The target is a DUF1993 domain-containing protein from Erythrobacteraceae.

Target sequence: MSFSLYEAIVPTMIQILQAGQGWIASAKSCGIAEEELAQTRLIEDMLPFSYQARSMITHSVGAIEGARKGSFSPDLEEAPTDLETMRLALGAAENTMRALSKGEVDSFIDGEMHFTFPAREIDIPFATEDFLLSFSQPNFFFHATTAYGILRMKGVKLGKTAFMGQLRTTLS

Starting binder sequence: MDSEDVLSEQEFEWFEMLYLIAKQQLERNAEDGDDDDDSSKEARELMAKLESLMESLRDKNPNFRVVYR

Here is the predicted structure of the unmutated complex.
């Protein structure tokens, strides 16, 4: 079986985007103070929960859109502070990722794209698959784990299985 | 913290990550004995630009955040 960029990236991002919606639903059920949570940081020099959760979308859907365009630029808009808005945004991201075809994503192999920050005249070239595998995917999991950790720190009852979501086993 | 300060923190975080990426490239090039090639020159220029940008953001907000170490 040959390597597929789609299989390396997309199903696992879908898995964690779906799991993240569940973490937020649990936080809502606990009655957590949403504005306080949105501004909560795991540690002082890391950005708060709202940024961490939104970054799951940035480094999944945003990364794919960047691969299509040949250019990725950071989302500098403020993240939603309302939990229901964020849950729906993660759901929309999941649906977008589910609509991707294996053929399109595998076609990014050997392509070129650029990380850009035009207002600051930053332009960094990547092979497209290396951007997705070495930049986007690690960032996605970093921010997902950080968002999950902040929820745990605030007392949301989540186990490790909530983070993992639905595993793709061969059990019958 | 107002919305301008939050956006500046986001810029700072992106610049810091890019700075570390460029620094890693220079370290790999030096280990390979090729720190004068075009890739090394581009990485040094990027690092200098990012340092300048980060310092500018810190000057506006001196307690902006503790730099990751």
């Amino acid at each position: 079986m040959s390597f597929s960029l789609y299989e390396a990236i997309v199903p696992t991002m879908i898995q964690i985007l779906q799991a993240g919606q569940g973490w937020i639903a649990s936080a809502k059920s606990c009655g957590i103070a949403e504005e306080e949570l949105a501004q909560t940081r795991l540690i002082e020099d890391m950005l708060p929960f709202s940024y961490q959760a939104r970054s799951m979308i940035t480094h999944s859907v945003g990364a794919i859109e960047g691969a299509r365009k040949g250019s990725f630029s950071p989302d500098l808009e403020e993240a939603p502070t309302d939990l229901e808005t964020m849950r729906l945004a993660l759901g929309a991201a999941e649906n977008t990722m589910r609509a991707l075809s294996k053929g399109e994503v595998d076609s990014f192999i050997d392509g070129e794209m650029h990380f850009t920050f035009p207002a600051r005249e930053i332009d960094i070239p990547f092979a497209t698959e290396d951007f997705l595998l070495s930049f986007s995917q690690p960032n996605f999991f970093f921010h997902a784990t950080t968002a999950y950790g902040i929820l745990r720190m605030k007392g949301v009852k989540l186990g490790k299985t909530a983070f993992m979501g639905q595993l793709r086993t061969t059990l019958s | 913290m107002d919305s301008e300060d939050v956006l500046s923190e986001q810029e700072f975080e992106w610049f810091e990550m890019l700075y570390l990426i460029a620094k890693q490239q220079l370290e790999r090039n030096a280990e390979d004995g090729d720190d004068d090639d075009d890739s090394s020159k581009e990485a040094r220029e990027l690092m200098a630009k990012l340092e300048s940008l980060m310092e500018s953001l810190r000057d506006k907000n001196p307690n902006f955040r503790v730099v990751y170490r």

All structures and outcomes here come from computation, and none was measured in an experiment.

The first design makes L18→E, L46→N and L53→S, and predicted affinity is much lower. In the starting binder, L18 on helix 1 packs against target F115 and I124, while L46 and L53 on helix 2 meet target I124 and R120. The edited binder has no reliable pose. Replacing these leucines with polar residues probably removes useful hydrophobic packing, though their shares cannot be separated.

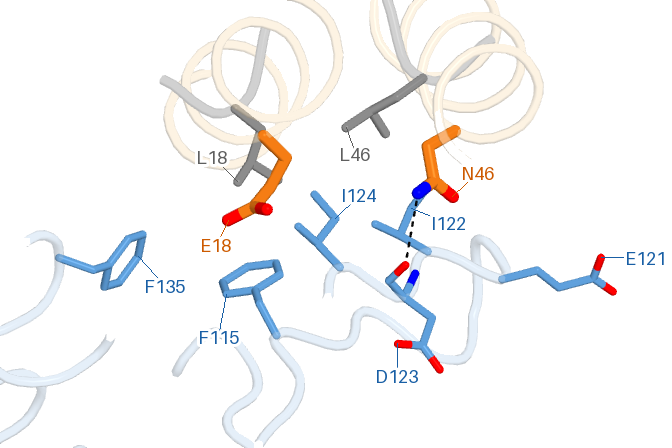
L18→E and L46→N near target F115, I122 and I124, with old side chains gray, new ones orange and target residues blue. Here and below, any dashes link polar atoms that lie close in one sampled model; only those that persist from model to model count as bonds in the text.

With V6→R, L7→Y, Q10→M and W14→I on helix 1, the binder is less likely to bind than the start, by the model. V6 only grazed the target, L7 lay against target L76, and Q10 hydrogen-bonded to target R54. W14 sat among target H59, F72, P74, F115 and F135. Losing that large ring is a plausible cause, but the model cannot place this binder with confidence.

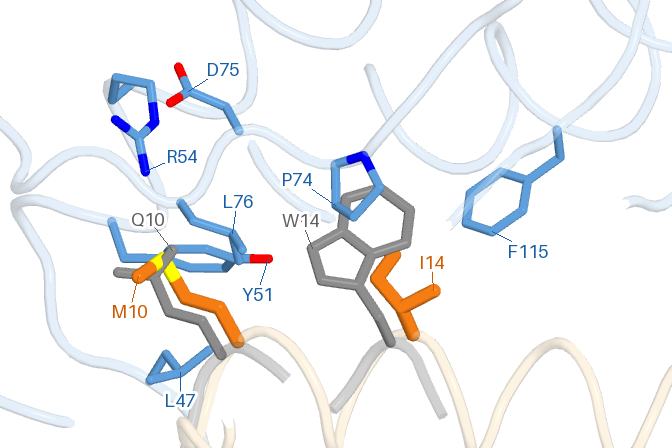
W14→I and Q10→M with target Y51, R54, P74, L76 and F115.

L53→Y alone lowers predicted affinity relative to the start. The leucine rested against target R120, and with no dependable pose for the tyrosine, contacts cannot explain the drop.

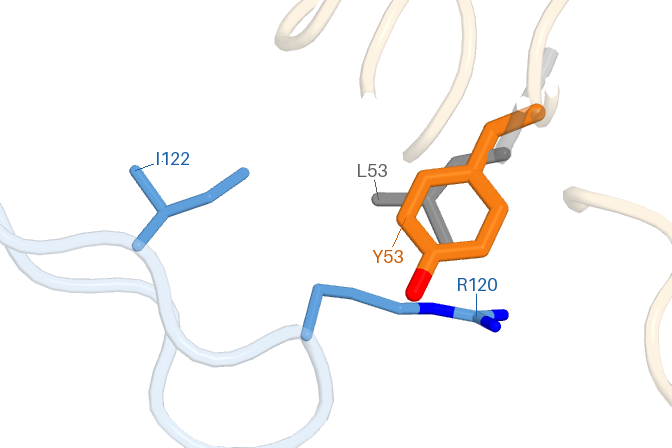
L53→Y beside target R120 and I122.

Next come L7→R, E9→Q, Q10→M and L18→F, and predicted affinity is higher. R7 still packs against target L76 and adds a hydrogen bond to its backbone. Q9 trades a salt bridge with target R41 for hydrogen bonds to R41 and the backbone of target D45. M10 gives up the bond to target R54 but adds target L47 to its packing with Y51 and L76.

F18 keeps the leucine's partners and also reaches target T116, F117 and I122, while binder I21 settles against target F115 and I124. Broader hydrophobic coverage may explain the gain, although no edit can take the credit alone. All four carry forward in the new running best.

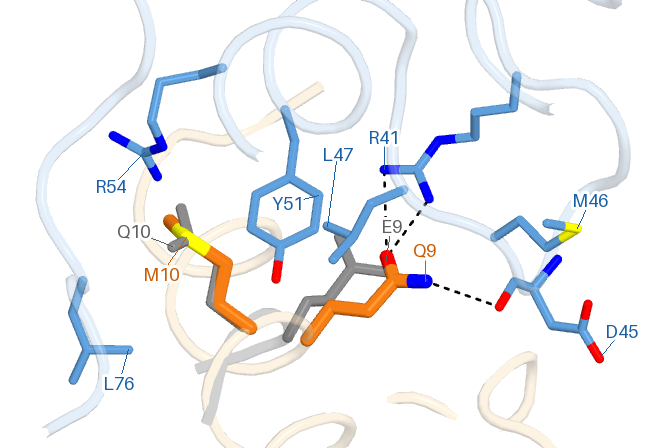
Q10→M and E9→Q with target R41, D45, L47, Y51 and L76.

On this background, L53→Y makes the binder more likely to bind, by the model, and it joins the running best. Both side chains pack against target R120, but a flat ring may suit arginine's planar, charged end better. Note that the same edit hurt the starting binder, so its value depends on the rest of the sequence.

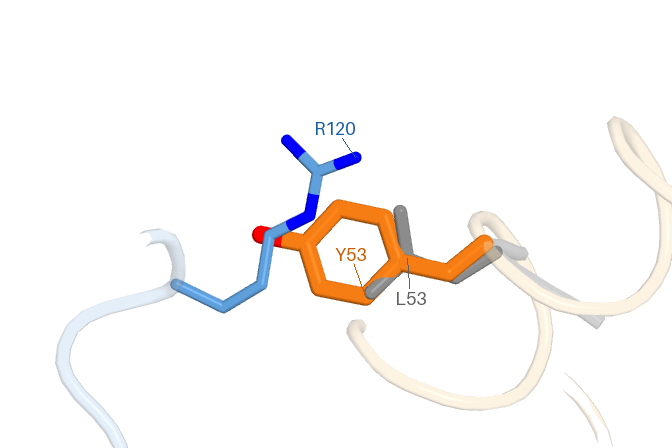
L53→Y next to target R120.

Combining R7→L, F18→I, L50→M and R65→M sends predicted affinity far lower. L7 loses the hydrogen bond to the backbone of target L76, and I18 no longer reaches target T116 or F117. In a binder loop, M65 merely touches target D45, where arginine made a salt bridge and a backbone hydrogen bond. M50 gains packing with target I122, which apparently does not offset the losses.

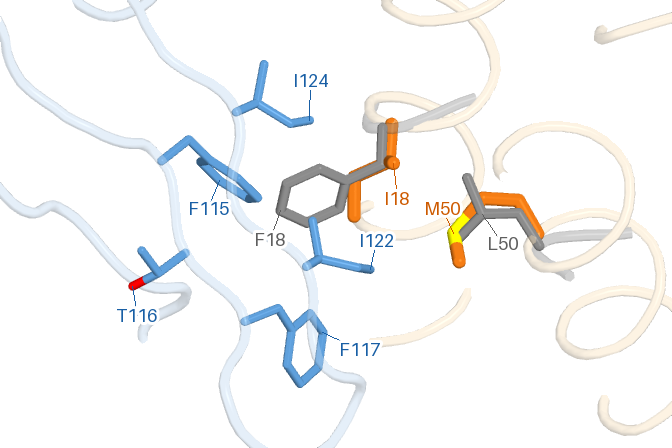
F18→I and L50→M among target F115, F117, I122 and I124.

D2→T, W14→E and Y53→W together leave predicted affinity about the same, and are not kept. Position 2 has no stable target contact either way, and W53 lies against target R120 as the tyrosine did. E14 retains only target P74 from the tryptophan's pocket. Binder S3 and V6 pick up target E78 and Y51, respectively, but the contacts do not clearly explain why losing the ring costs so little here.

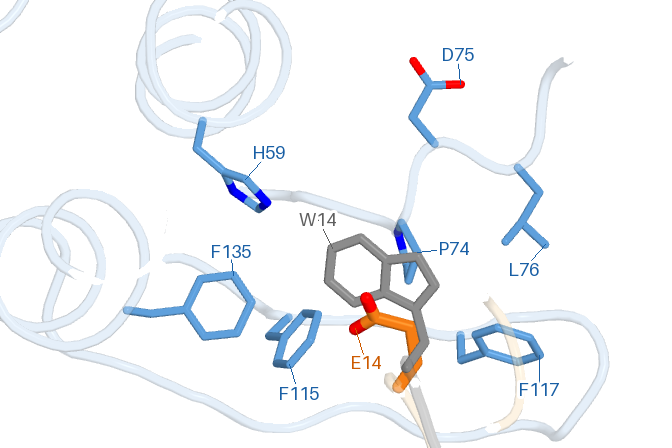
W14→E with target H59, P74, F115 and F135.

The design with V6→M, L50→I and N63→K has higher predicted affinity and becomes the running best, with all three edits. V6 only brushed the target, whereas the longer M6 packs against L47 and P48 in a target loop. Like the leucine before it, I50 hardly reaches target I122. Loop residue K63 brings a positive charge near target R41, which should be unfavorable. Elsewhere, binder E13 gains packing and a hydrogen bond with target Y51. The added reach of M6 is a plausible source of the gain, but it is not tested alone.

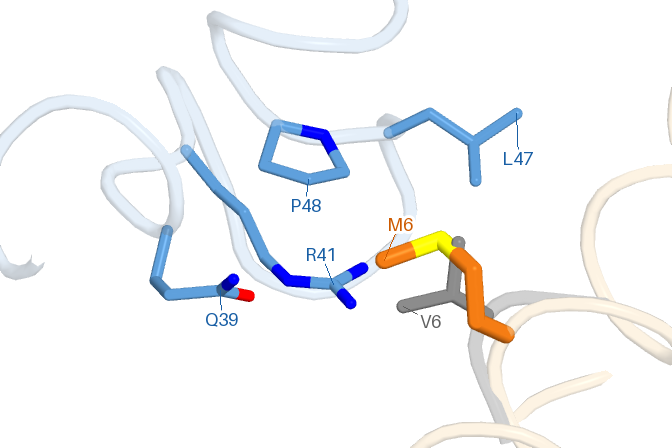
V6→M near target R41, L47 and P48.

After M10→L, F15→I and F18→G, the binder is much less likely to bind, by the model. L10 keeps the methionine's partners, but I15 loses target R120. G18, with no side chain, abandons target F115, F117 and I122 and scarcely touches I124. Removing both rings presumably leaves this hydrophobic face of the target's strands poorly covered.

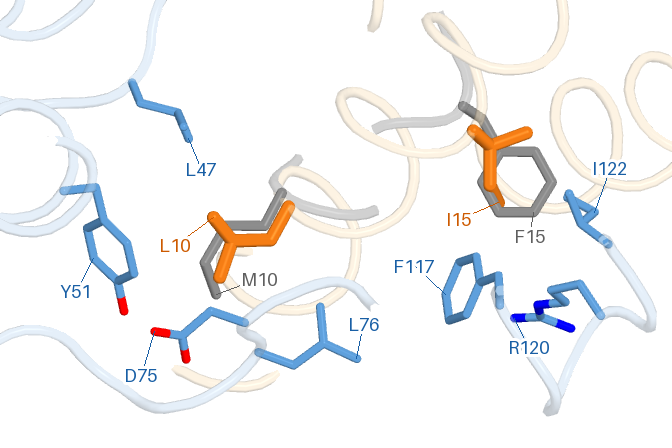
M10→L and F15→I with target L47, Y51, F117, R120 and I122.

Predicted affinity is much lower with S3→D, Q9→M, M17→W and I50→M. D3 puts a negative charge near target E78. M9 stays against target R41 and D45 but cannot make glutamine's hydrogen bonds. W17 exchanges target F115 for N139, and M50 packs against target I122. Binder W14 also loses target T58 and H59, perhaps disturbed by the bulky residue one turn away. Repulsion, lost bonds and crowding could all contribute.

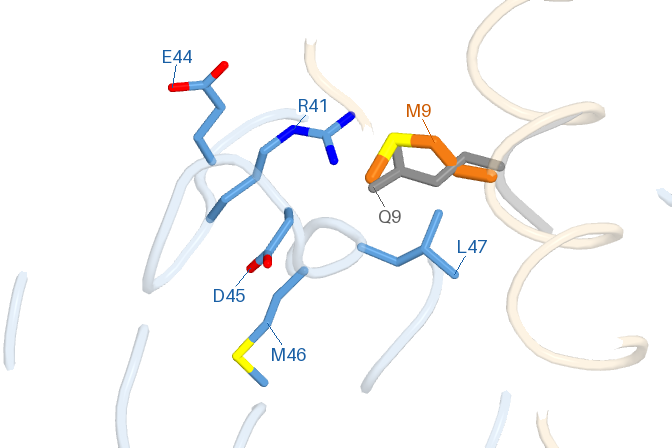
Q9→M beside target R41, D45 and L47.

W14→E, now by itself, gives far lower predicted affinity. Glutamate touches only target P74, giving up T58, H59, F72, F115 and F135, and binder E13 loses target Y51. A small, charged side chain seems a poor match for this largely aromatic pocket. The edit was tolerated earlier alongside D2→T and Y53→W, so the penalty appears to depend on context.

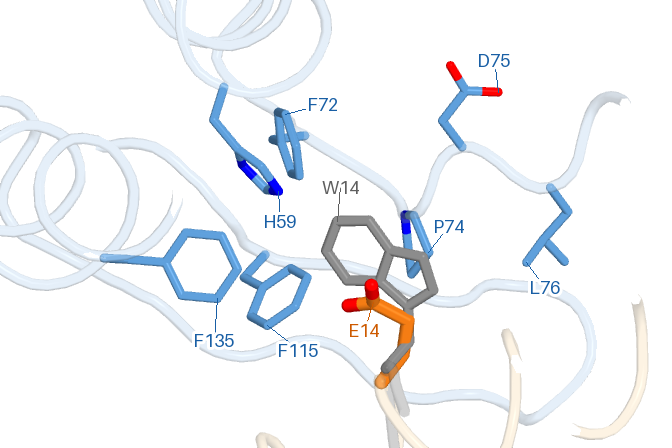
W14→E among target H59, F72, P74, F115 and F135.

M17→N leaves the binder about as likely to bind, by the model, and methionine stays. Asparagine keeps target F135 and lets go of F115. That contact may be dispensable because binder W14, F18 and I21 also cover target F115.

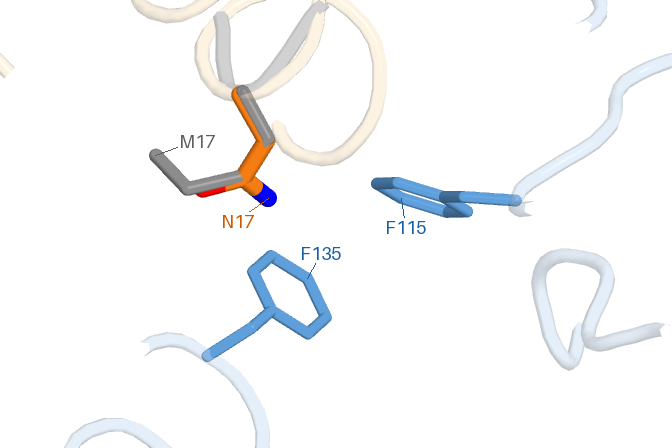
M17→N with target F115 and F135.

The edits Q9→E, F15→L and F18→Y lower predicted affinity. E9 restores the salt bridge with target R41 but loses the bond to the backbone of target D45. L15 keeps target F117 and loses R120 and I122. Y18 adds target P74 and T116, including a hydrogen bond to the T116 backbone. The losses at 9 and 15 may outweigh these gains, or the hydroxyl may itself fit poorly.

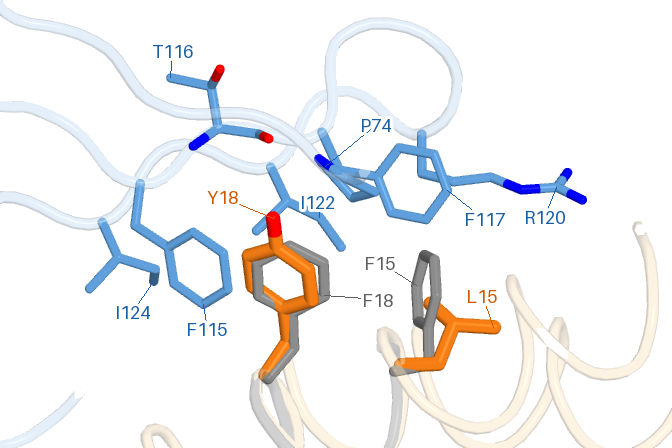
F18→Y and F15→L with target F115, T116, F117, R120 and I122.

A binder carrying R7→Q, Q9→E, E11→M and I21→V is far less likely to bind, by the model. Q7 swaps packing against target L76 for a backbone hydrogen bond, and E9 again gains target R41 as a salt-bridge partner at the expense of D45. M11 meets target L76 and F117, as the glutamate did. The shorter V21 keeps target I124 but loses F115 and F126. Thinner packing at 7 and 21 is one possible cause.

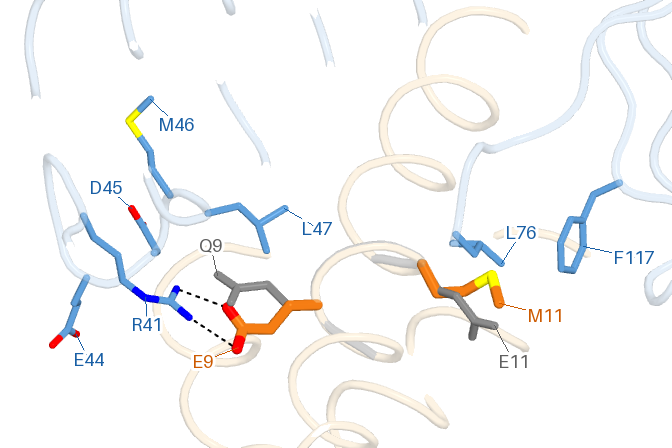
Q9→E and E11→M with target R41, D45, L47, L76 and F117.

With F18→W alone, predicted affinity is lower. The larger ring gains target P74 and T116 but leaves I124, and binder E13 stops packing against target Y51. This suggests that the site rewards a particular shape, and that extra aromatic surface is not enough.

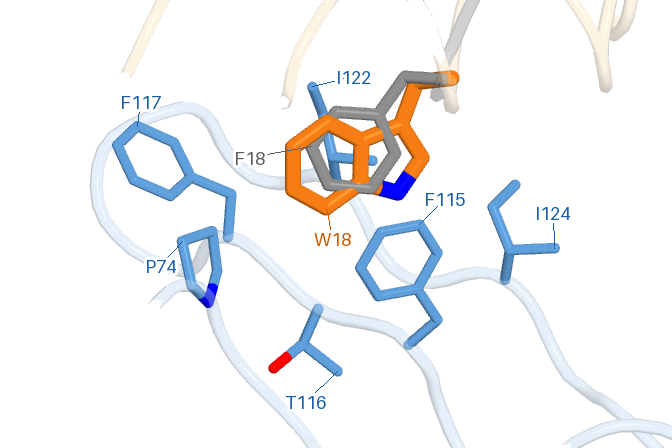
F18→W among target P74, F115, F117, I122 and I124.

W14→S, F15→V and M17→F yield much lower predicted affinity. Serine retains only target P74, valine retains only target F117, and F17 makes no lasting contact where methionine met target F115 and F135. The new ring at 17 apparently cannot stand in for those removed at 14 and 15.

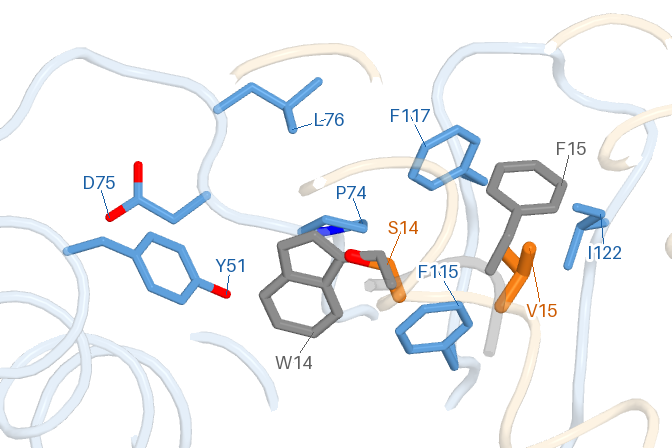
W14→S and F15→V with target P74, L76, F115, F117 and I122.

For M10→L alone, predicted affinity is essentially unchanged, and the edit is not kept. Leucine packs against target L47, Y51 and L76 just as methionine does, so either hydrophobic residue seems adequate. The large drop when this edit accompanied F15→I and F18→G therefore probably came from those two.

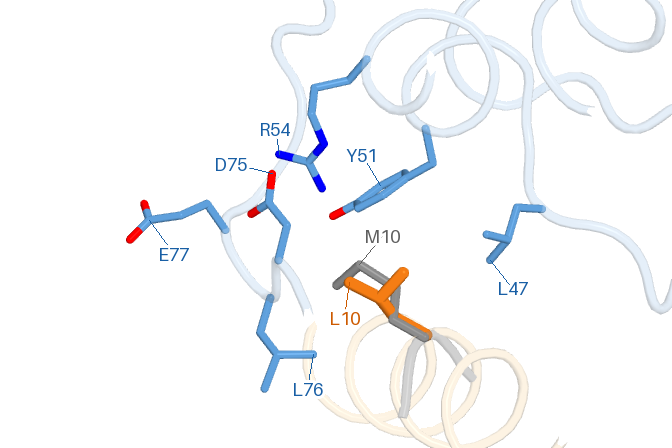
M10→L with target L47, Y51 and L76.

The overall best design carries V6→M, L7→R, E9→Q, Q10→M, L18→F, L50→I, L53→Y and N63→K. Its predicted affinity is far higher than that of the start, and its interface is modelled with confidence.

Final binder sequence: MDSEDMRSQMEFEWFEMFYLIAKQQLERNAEDGDDDDDSSKEARELMAKIESYMESLRDKNPKFRVVYR

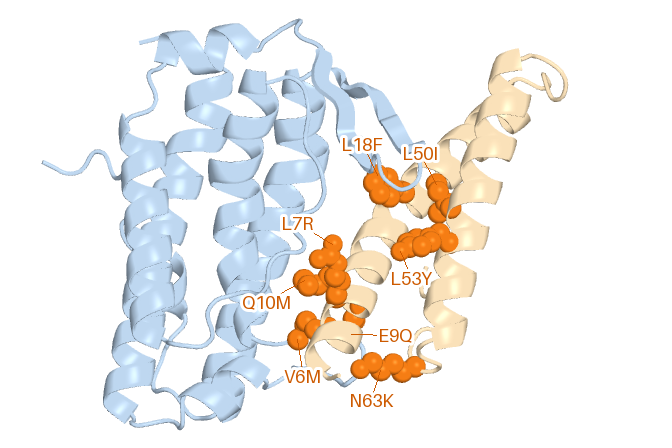
The final complex, with the target pale blue, the binder pale orange and side chains that differ from the start as orange spheres.

For this target, the predictions favor a helix with an aromatic core. Binder W14 fills the pocket around target H59, F72, P74, F115 and F135, while F15, F18 and I21 cover the strand residues from target F115 to F126. Position 18 prefers phenylalanine to tryptophan. The evidence for positions 15 and 21 comes only from combined edits.

Earlier on the helix, the predictions favor methionine or leucine at 10, against target L47, Y51 and L76. M6 by target P48, R7 by target L76 and Q9 by target R41 and D45 all belong to improved designs, though none is isolated. Position 17 tolerates asparagine. On helix 2, tyrosine at 53 suits target R120, but helps only on the improved background.

The predictions argue against small or charged residues at 14, despite one tolerant combination, and against shrinking 15, 18 or 21. They also give no support to making the hydrophobic contacts at 18, 46 and 53 polar all at once, or to bulky rings at 17.